Shaping a nanobody against a bacterial folate enzyme

The target was a bacterial 5-formyltetrahydrofolate cyclo-ligase, an enzyme of folate metabolism, and the binder was a 126-residue nanobody.

Target sequence: MVKNKIRKSLLEQGRFLPKDFFDKYNQKIQETALNEIDLVSSKNNLLYFPYKREVKLNLLINEINSNSNNIYMPRIFSDMKMKFNLLSEDSVLKTNRYGIKEIDSPKYLEPSLFNTMFIPLVGVDKYGYRLGYGEGYFDRALEGIRLLKTKPLIVGMGFDYQVINEEFGMEHDMQYDIVITETRILSYL

Starting nanobody: EVQLQASGGGLVQAGGSLRLSCAASGRTGGLLTMAWFRQAPGKEREFVTAINLLSDRTSYTDSVKGRFTISRDNAKNTVYLEMNSLKPEDTAVYYCATTNEYPRDASYFGNADYYWGQGTQVTVSS

Folding the sequences together gives this model.
Amino acid sequence: MVKNKIRKSLLEQGRFLPKDFFDKYNQKIQETALNEIDLVSSKNNLLYFPYKREVKLNLLINEINSNSNNIYMPRIFSDMKMKFNLLSEDSVLKTNRYGIKEIDSPKYLEPSLFNTMFIPLVGVDKYGYRLGYGEGYFDRALEGIRLLKTKPLIVGMGFDYQVINEEFGMEHDMQYDIVITETRILSYL
Amino acid sequence: EVQLQASGGGLVQAGGSLRLSCAASGRTGGLLTMAWFRQAPGKEREFVTAINLLSDRTSYTDSVKGRFTISRDNAKNTVYLEMNSLKPEDTAVYYCATTNEYPRDASYFGNADYYWGQGTQVTVSS
Repeated sequence: MVKNKIRKSLLEQGRFLPKDFFDKYNQKIQETALNEIDLVSSKNNLLYFPYKREVKLNLLINEINSNSNNIYMPRIFSDMKMKFNLLSEDSVLKTNRYGIKEIDSPKYLEPSLFNTMFIPLVGVDKYGYRLGYGEGYFDRALEGIRLLKTKPLIVGMGFDYQVINEEFGMEHDMQYDIVITETRILSYL
Repeated sequence: EVQLQASGGGLVQAGGSLRLSCAASGRTGGLLTMAWFRQAPGKEREFVTAINLLSDRTSYTDSVKGRFTISRDNAKNTVYLEMNSLKPEDTAVYYCATTNEYPRDASYFGNADYYWGQGTQVTVSS
């Protein structure tokens, strides 16, 4: 119940912000990520197709491509699973039942083999627990990933209003290692 | 809980140098900023310098640029402040502080929630 109340409040706050807020800060957030994350040596990267007012990743895509490194995107399946398939120039875009873009690539990568994962958020709590839209796809796909000896760097891309200085996360929720906003970087490592 | 131990303060003549150190112990995971603040008698505590623990980027308040240098010891959880060309107006209690965030703009370093160390007195005589 607490998470549902917070989710509703944050989604409403996002709806009231003017479009030029998002246009103005979209580039700044990505520039911070480019400056602070070593994408040159990051061979396998999870990105996302932005849904609604999620932070765009076009500058990160350009950088990773210029390094000849790999980009994977989320794809959902009817059994409540999420897998990550390789983005190529020939990839065909589809829209899933939630209105989110996916690709049709046959090549998938297990979560543990990523170097860096950029994961969208509705909110993040005091300890780095992610709040999403409530379907739990990332939580299931990334279960236990932070406990691995060799684990991906899990990066949240968001806005300051989505950073909540209260605890609301549950044990099964995924945690970010860092979150980047228009004003700061936060570490939960 | 993280604990910070600042040391290295003392009395020095104007134009002189001092080296402060700040040792972090306890729960140090997730820290992103190590910073120095100072507080002169009767004044508000002010930001002096910070280092980003992920990227090693540094920030300085204008009054100390070119005179003060923040650095860290890779082998230890210790941050140093080298203070050169000291002036009487640098007289203050110096505090080290740490937090899990790093602001984009130096003007916002005072806004974060810090864990604070004990202060160490720096006195610069004319």

The site paired a helical surface, including target Lys28, Thr32 and Glu36, with a stretch running from Thr183 through a strand to Leu189. Numbering is sequential along each chain, without an antibody scheme. All structures and binding outcomes here came from computation, not measurement. Each step altered the nanobody and was compared with the reference, the best design up to then.

The first step was G30S/R57S/P103Y. Binder Gly30 in CDR1 hydrogen-bonded through its backbone to target Ser187 and Leu189, Arg57 in CDR2 formed a salt bridge with Glu36, and Pro103 in CDR3 grazed Thr183 and Arg184. Upon these substitutions, the complex was predicted to form more readily, and all were kept. Ser30 retained the backbone bonds, Ser57 hydrogen-bonded to Glu36, and Tyr103 lay against Arg184. That new packing may have helped, though no substitution was tested alone.

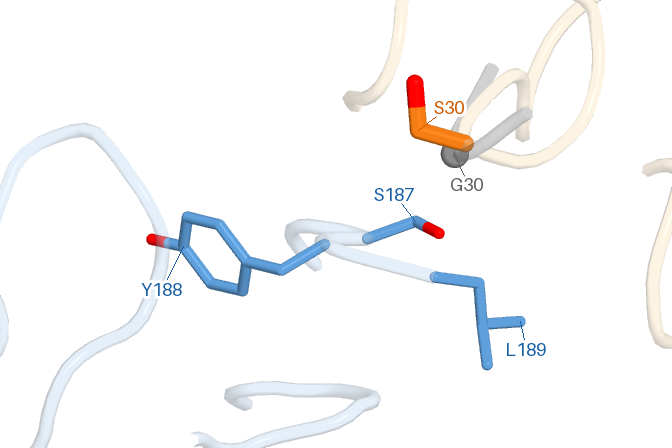
G30S near target Ser187, Tyr188 and Leu189, with the old side chain gray, the new one orange and target residues blue. These views use one predicted model apiece and draw its polar contacts as dashes; the discussion ignores those that don't recur across predictions.

G29Y/L32M changed CDR1, where Gly29 brushed target Leu189 and Leu32 rested on Ile185 and Ser187. Predicted engagement of the target waned, so the reference stayed. The variant had no reliable pose, leaving no contacts to explain the loss.

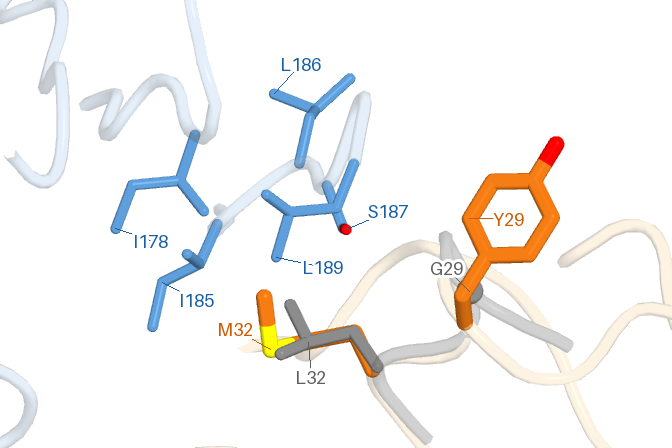
G29Y/L32M with target Ile178, Ile185, Leu186, Ser187 and Leu189.

Next came N52Q/L54Q/Y102F. In CDR2, Asn52 hydrogen-bonded to target Glu36 and Leu54 skimmed Glu36 and Ile178, while Tyr102 in CDR3 paired its backbone with Ile185. Where these substitutions were made, modelled affinity fell steeply, and they were dropped. No dependable placement emerged, so the cause remained open.

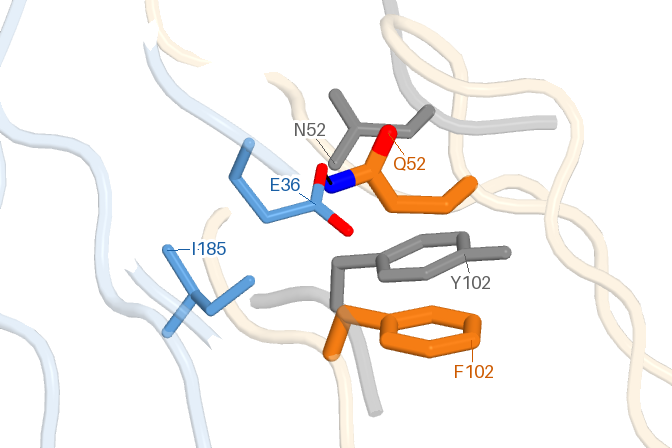
N52Q/Y102F with target Glu36 and Ile185.

S55N altered a CDR2 serine that hydrogen-bonded to target Glu36 and packed against it. The complex was predicted to form less readily, and serine stayed. Asn55 kept a hydrogen bond but lost the packing, suggesting that a larger side chain fitted poorly here.

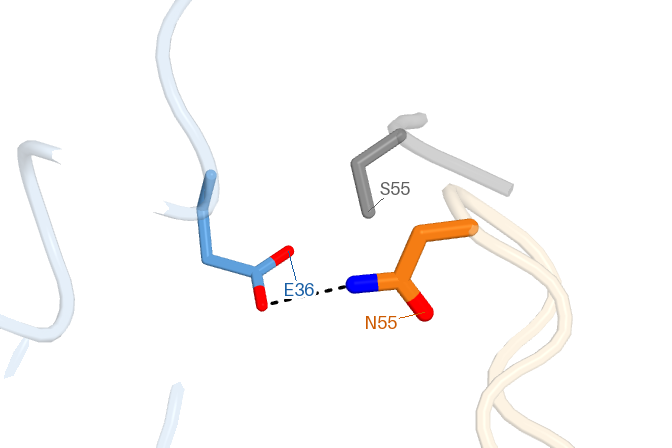
S55N beside target Glu36.

N52S shortened another binder side chain that hydrogen-bonded to target Glu36. Predicted engagement intensified, and the variant became the reference. Ser52 made the same kind of bond, so contacts alone did not explain the gain. A compact hydroxyl may have reached the carboxylate with less crowding.

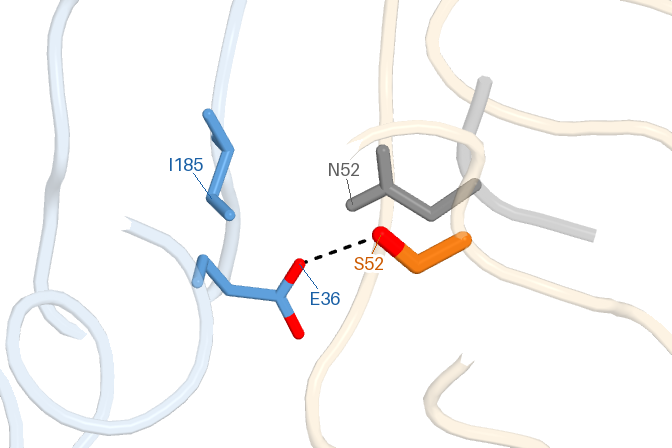
N52S with target Glu36 and Ile185.

In L32H/L54I, the outgoing Leu32 lay along target Ile185, Leu186 and Ser187, and Leu54 leaned on Glu36. Modelled affinity dropped sharply, and both leucines stayed. The binder could not be placed with confidence. Polar histidine might have suited the largely hydrophobic strand poorly, but the isoleucine could also have been responsible.

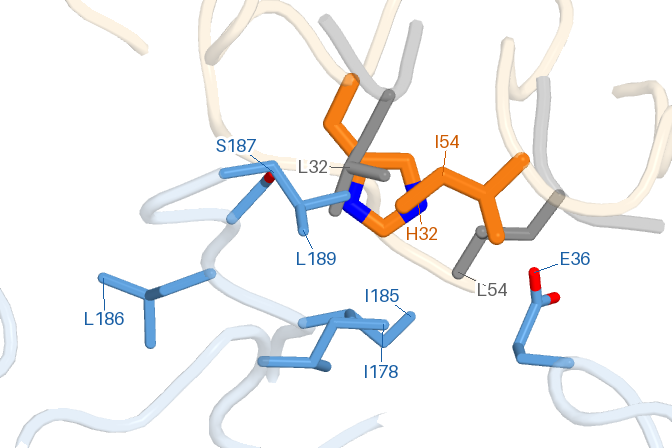
L32H/L54I with target Glu36, Ile178, Ile185, Leu186, Ser187 and Leu189.

Y102W enlarged a CDR3 ring that by now packed against target Glu36, while its backbone paired with Ile185. Upon this substitution, the complex was predicted to form far more readily, and it was carried forward. Trp102 kept those contacts, added packing on Ile185 and hydrogen-bonded to Glu36. Indole offers a broad nonpolar face and an NH donor, which probably let it serve both strand and helix.

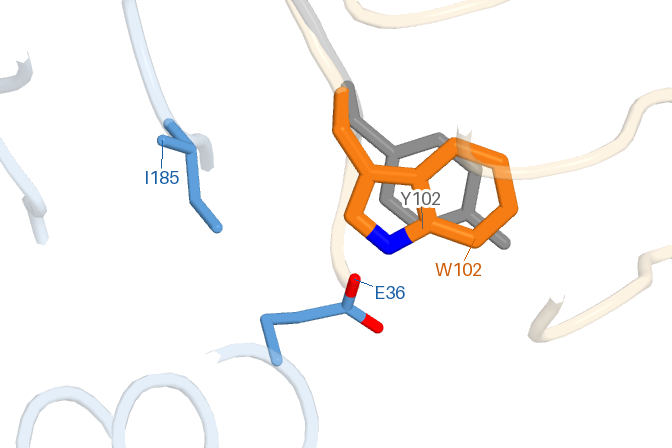
Y102W with target Glu36 and Ile185.

S55G/D56G removed neighbouring CDR2 side chains. Ser55 bonded to and packed against target Glu36, whereas Asp56 had no lasting contact. Predicted engagement intensified, giving a new reference. Gly55 bonded to Glu36 through its backbone, and Gly56 grazed it. In CDR3, Arg104 gained contacts with Thr32 and Thr183, though Trp102 lost its hold on Glu36. A more pliable loop or the removal of a negative charge near Glu36 could have explained the gain.

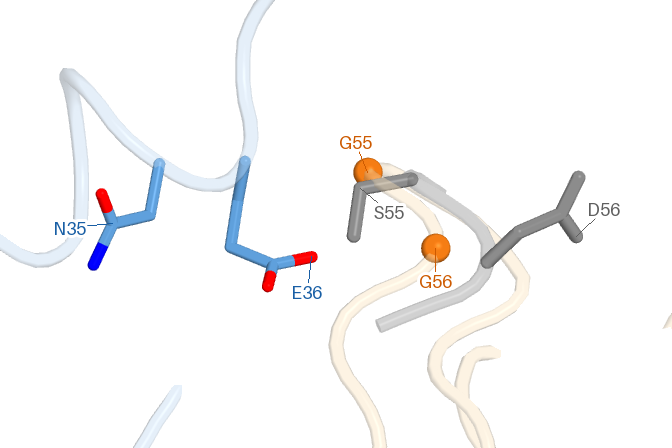
S55G/D56G beside target Asn35 and Glu36.

S30I replaced a CDR1 serine that packed against target Leu189 and made a backbone hydrogen bond to Ser187. Modelled affinity slipped, and Ser30 was retained. Ile30 still touched Leu189, but the Ser187 bond disappeared, as did packing between binder Tyr108 and target Thr183. Since glycine and serine had both allowed that bond, the branched side chain may have displaced the backbone.

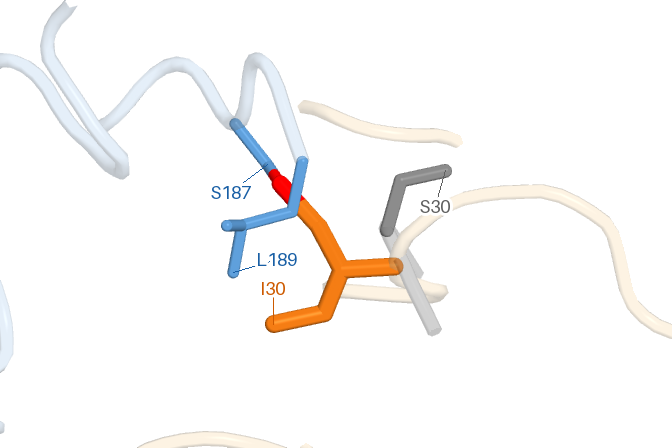
S30I with target Ser187 and Leu189.

Y103Q/R104H changed CDR3. Tyr103 lay against target Arg184. Arg104 packed on and hydrogen-bonded to Lys28 and Thr183, bonded to Thr32, and formed a salt bridge with Glu31. The complex was predicted to form far less readily, and the pair was discarded. Gln103 only brushed Thr183 and Arg184, and Tyr108 left Thr183. His104 lost the salt bridge but made many contacts, from Lys28 and Thr32 to Thr181, Thr183 and Arg184. Losing the aromatic cover over Arg184 was a plausible cost, though it was not isolated.

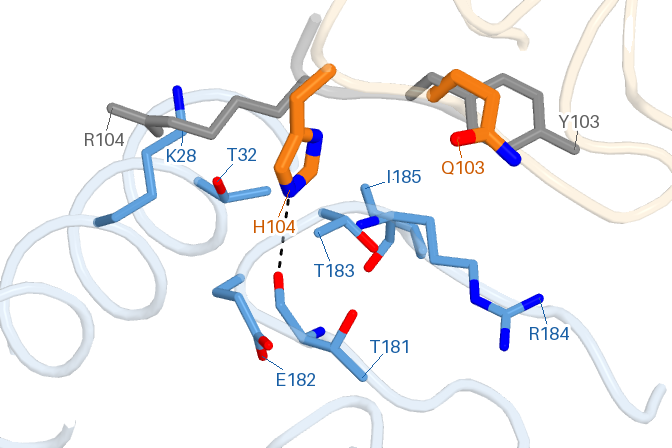
Y103Q/R104H with target Lys28, Thr32 and Thr181 through Ile185.

R104P/Y108S replaced the same arginine, with its links to target Lys28, Glu31, Thr32 and Thr183, along with a CDR3 tyrosine resting on Thr183. Predicted engagement intensified, and both substitutions joined the reference. Pro104 merely packed against Thr183, and Ser108 made no steady contact. However, binder Asp105 formed a salt bridge with Lys28, and Trp102 regained its packing and hydrogen bond with Glu36. Proline may have set the loop in a shape that served its neighbours, although Ser108 could have contributed.

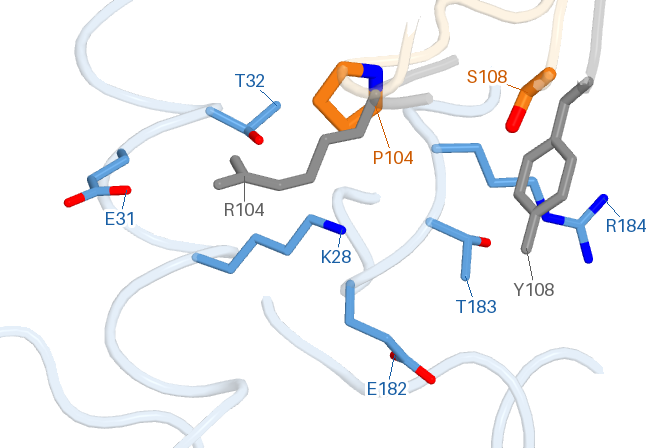
R104P/Y108S with target Lys28, Glu31, Thr32, Glu182, Thr183 and Arg184.

In L54M/E101K, Leu54 had leaned on target Glu36, while Glu101 in CDR3 had formed a salt bridge with Arg184 and packed against Leu186. Modelled affinity slipped, so the reference stood. Met54 reached Ile178 as well as Glu36, but Gly55 lost its bond to the Glu36 backbone. Lys101 kept the packing without the salt bridge, and a positive charge facing Arg184 was a likely penalty.

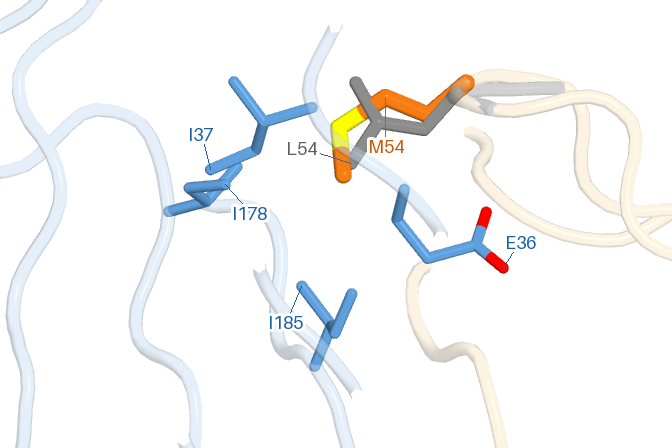
L54M with target Glu36, Ile37, Ile178 and Ile185.

G29L added a side chain where CDR1 only brushed target Leu189. The complex was predicted to form far less readily, and glycine stayed. Leu29 found no steady partner. Binder Leu31 picked up Asp177 and Ser187, and Leu53 bonded to Glu36, but Ser30 lost Ser187 and Leu189, and Leu32 lost Ile185. This rearrangement suggested that the loop needed glycine's small size or backbone freedom.

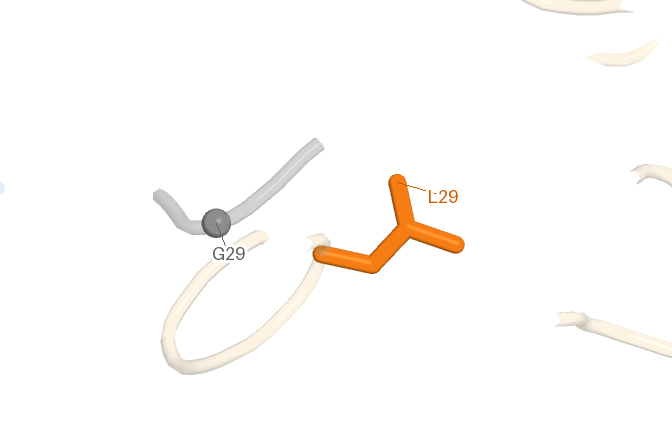
G29L, with no target residue close enough to be drawn.

G29A/L54D changed that glycine beside target Leu189 and the leucine resting on Glu36. Predicted engagement waned severely, and neither was kept. Ala29 still grazed Leu189, but Asp54 had no stable contact, and Ser52 and Gly55 lost their bonds to Glu36. Repulsion between the carboxylates probably pushed CDR2 away, though alanine may have carried its own cost.

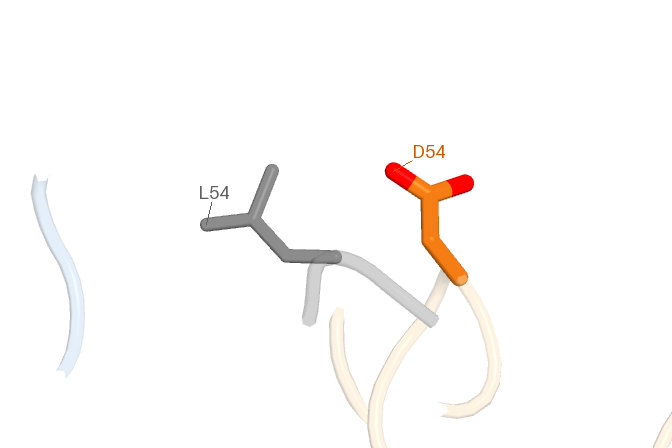
L54D, with the old binder laid onto the new pose and no target residue near enough to be drawn.

L32I/S52G altered the leucine on target Ile185 and Ser187 and a serine bonded to Glu36. Modelled affinity fell steeply, and the reference remained. Ile32 kept the same partners, but Gly52 had none. Gly55 lost a bond to Glu36, Pro104 left Thr183, and the bridge from Asp105 to Lys28 broke. Removing the hydroxyl may have loosened the whole pose, although an effect of isoleucine could not be excluded.

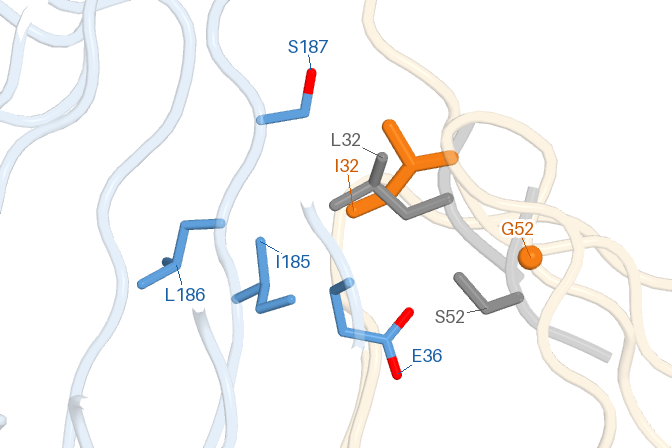
L32I/S52G with target Glu36, Ile185, Leu186 and Ser187.

The best design overall carried G30S/N52S/S55G/D56G/R57S/Y102W/P103Y/R104P/Y108S. It had a confidently modelled interface and was predicted to bind far better than the start.

Final nanobody: EVQLQASGGGLVQAGGSLRLSCAASGRTGSLLTMAWFRQAPGKEREFVTAISLLGGSTSYTDSVKGRFTISRDNAKNTVYLEMNSLKPEDTAVYYCATTNEWYPDASSFGNADYYWGQGTQVTVSS

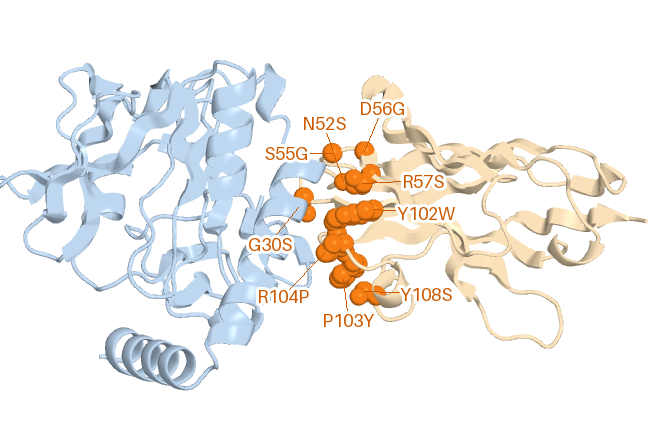
The whole final complex, with the target pale blue, the binder pale orange and side chains that differ from the start as orange spheres.

For this target, the predictions favored surrounding Glu36 with compact hydrogen-bond donors, namely binder Ser52, Ser57 and the Gly55 backbone, with Leu54 packed alongside. Along the target strand, they favored backbone bonds from Ser30 and Asn100 to Ser187, and Leu32 against Ile185. The clearest single gain was Trp102, spanning Ile185 and Glu36. Target Arg184 was best met by acidic Glu101 and aromatic Tyr103, Thr183 by Pro104, and Lys28 by Asp105. The predictions disfavored bulk at binder positions 29, 30 and 55. Less certainly, since these came in combinations, they argued against replacing Leu32 or Leu54, stripping the donor from position 52, or placing like charges opposite Glu36 or Arg184.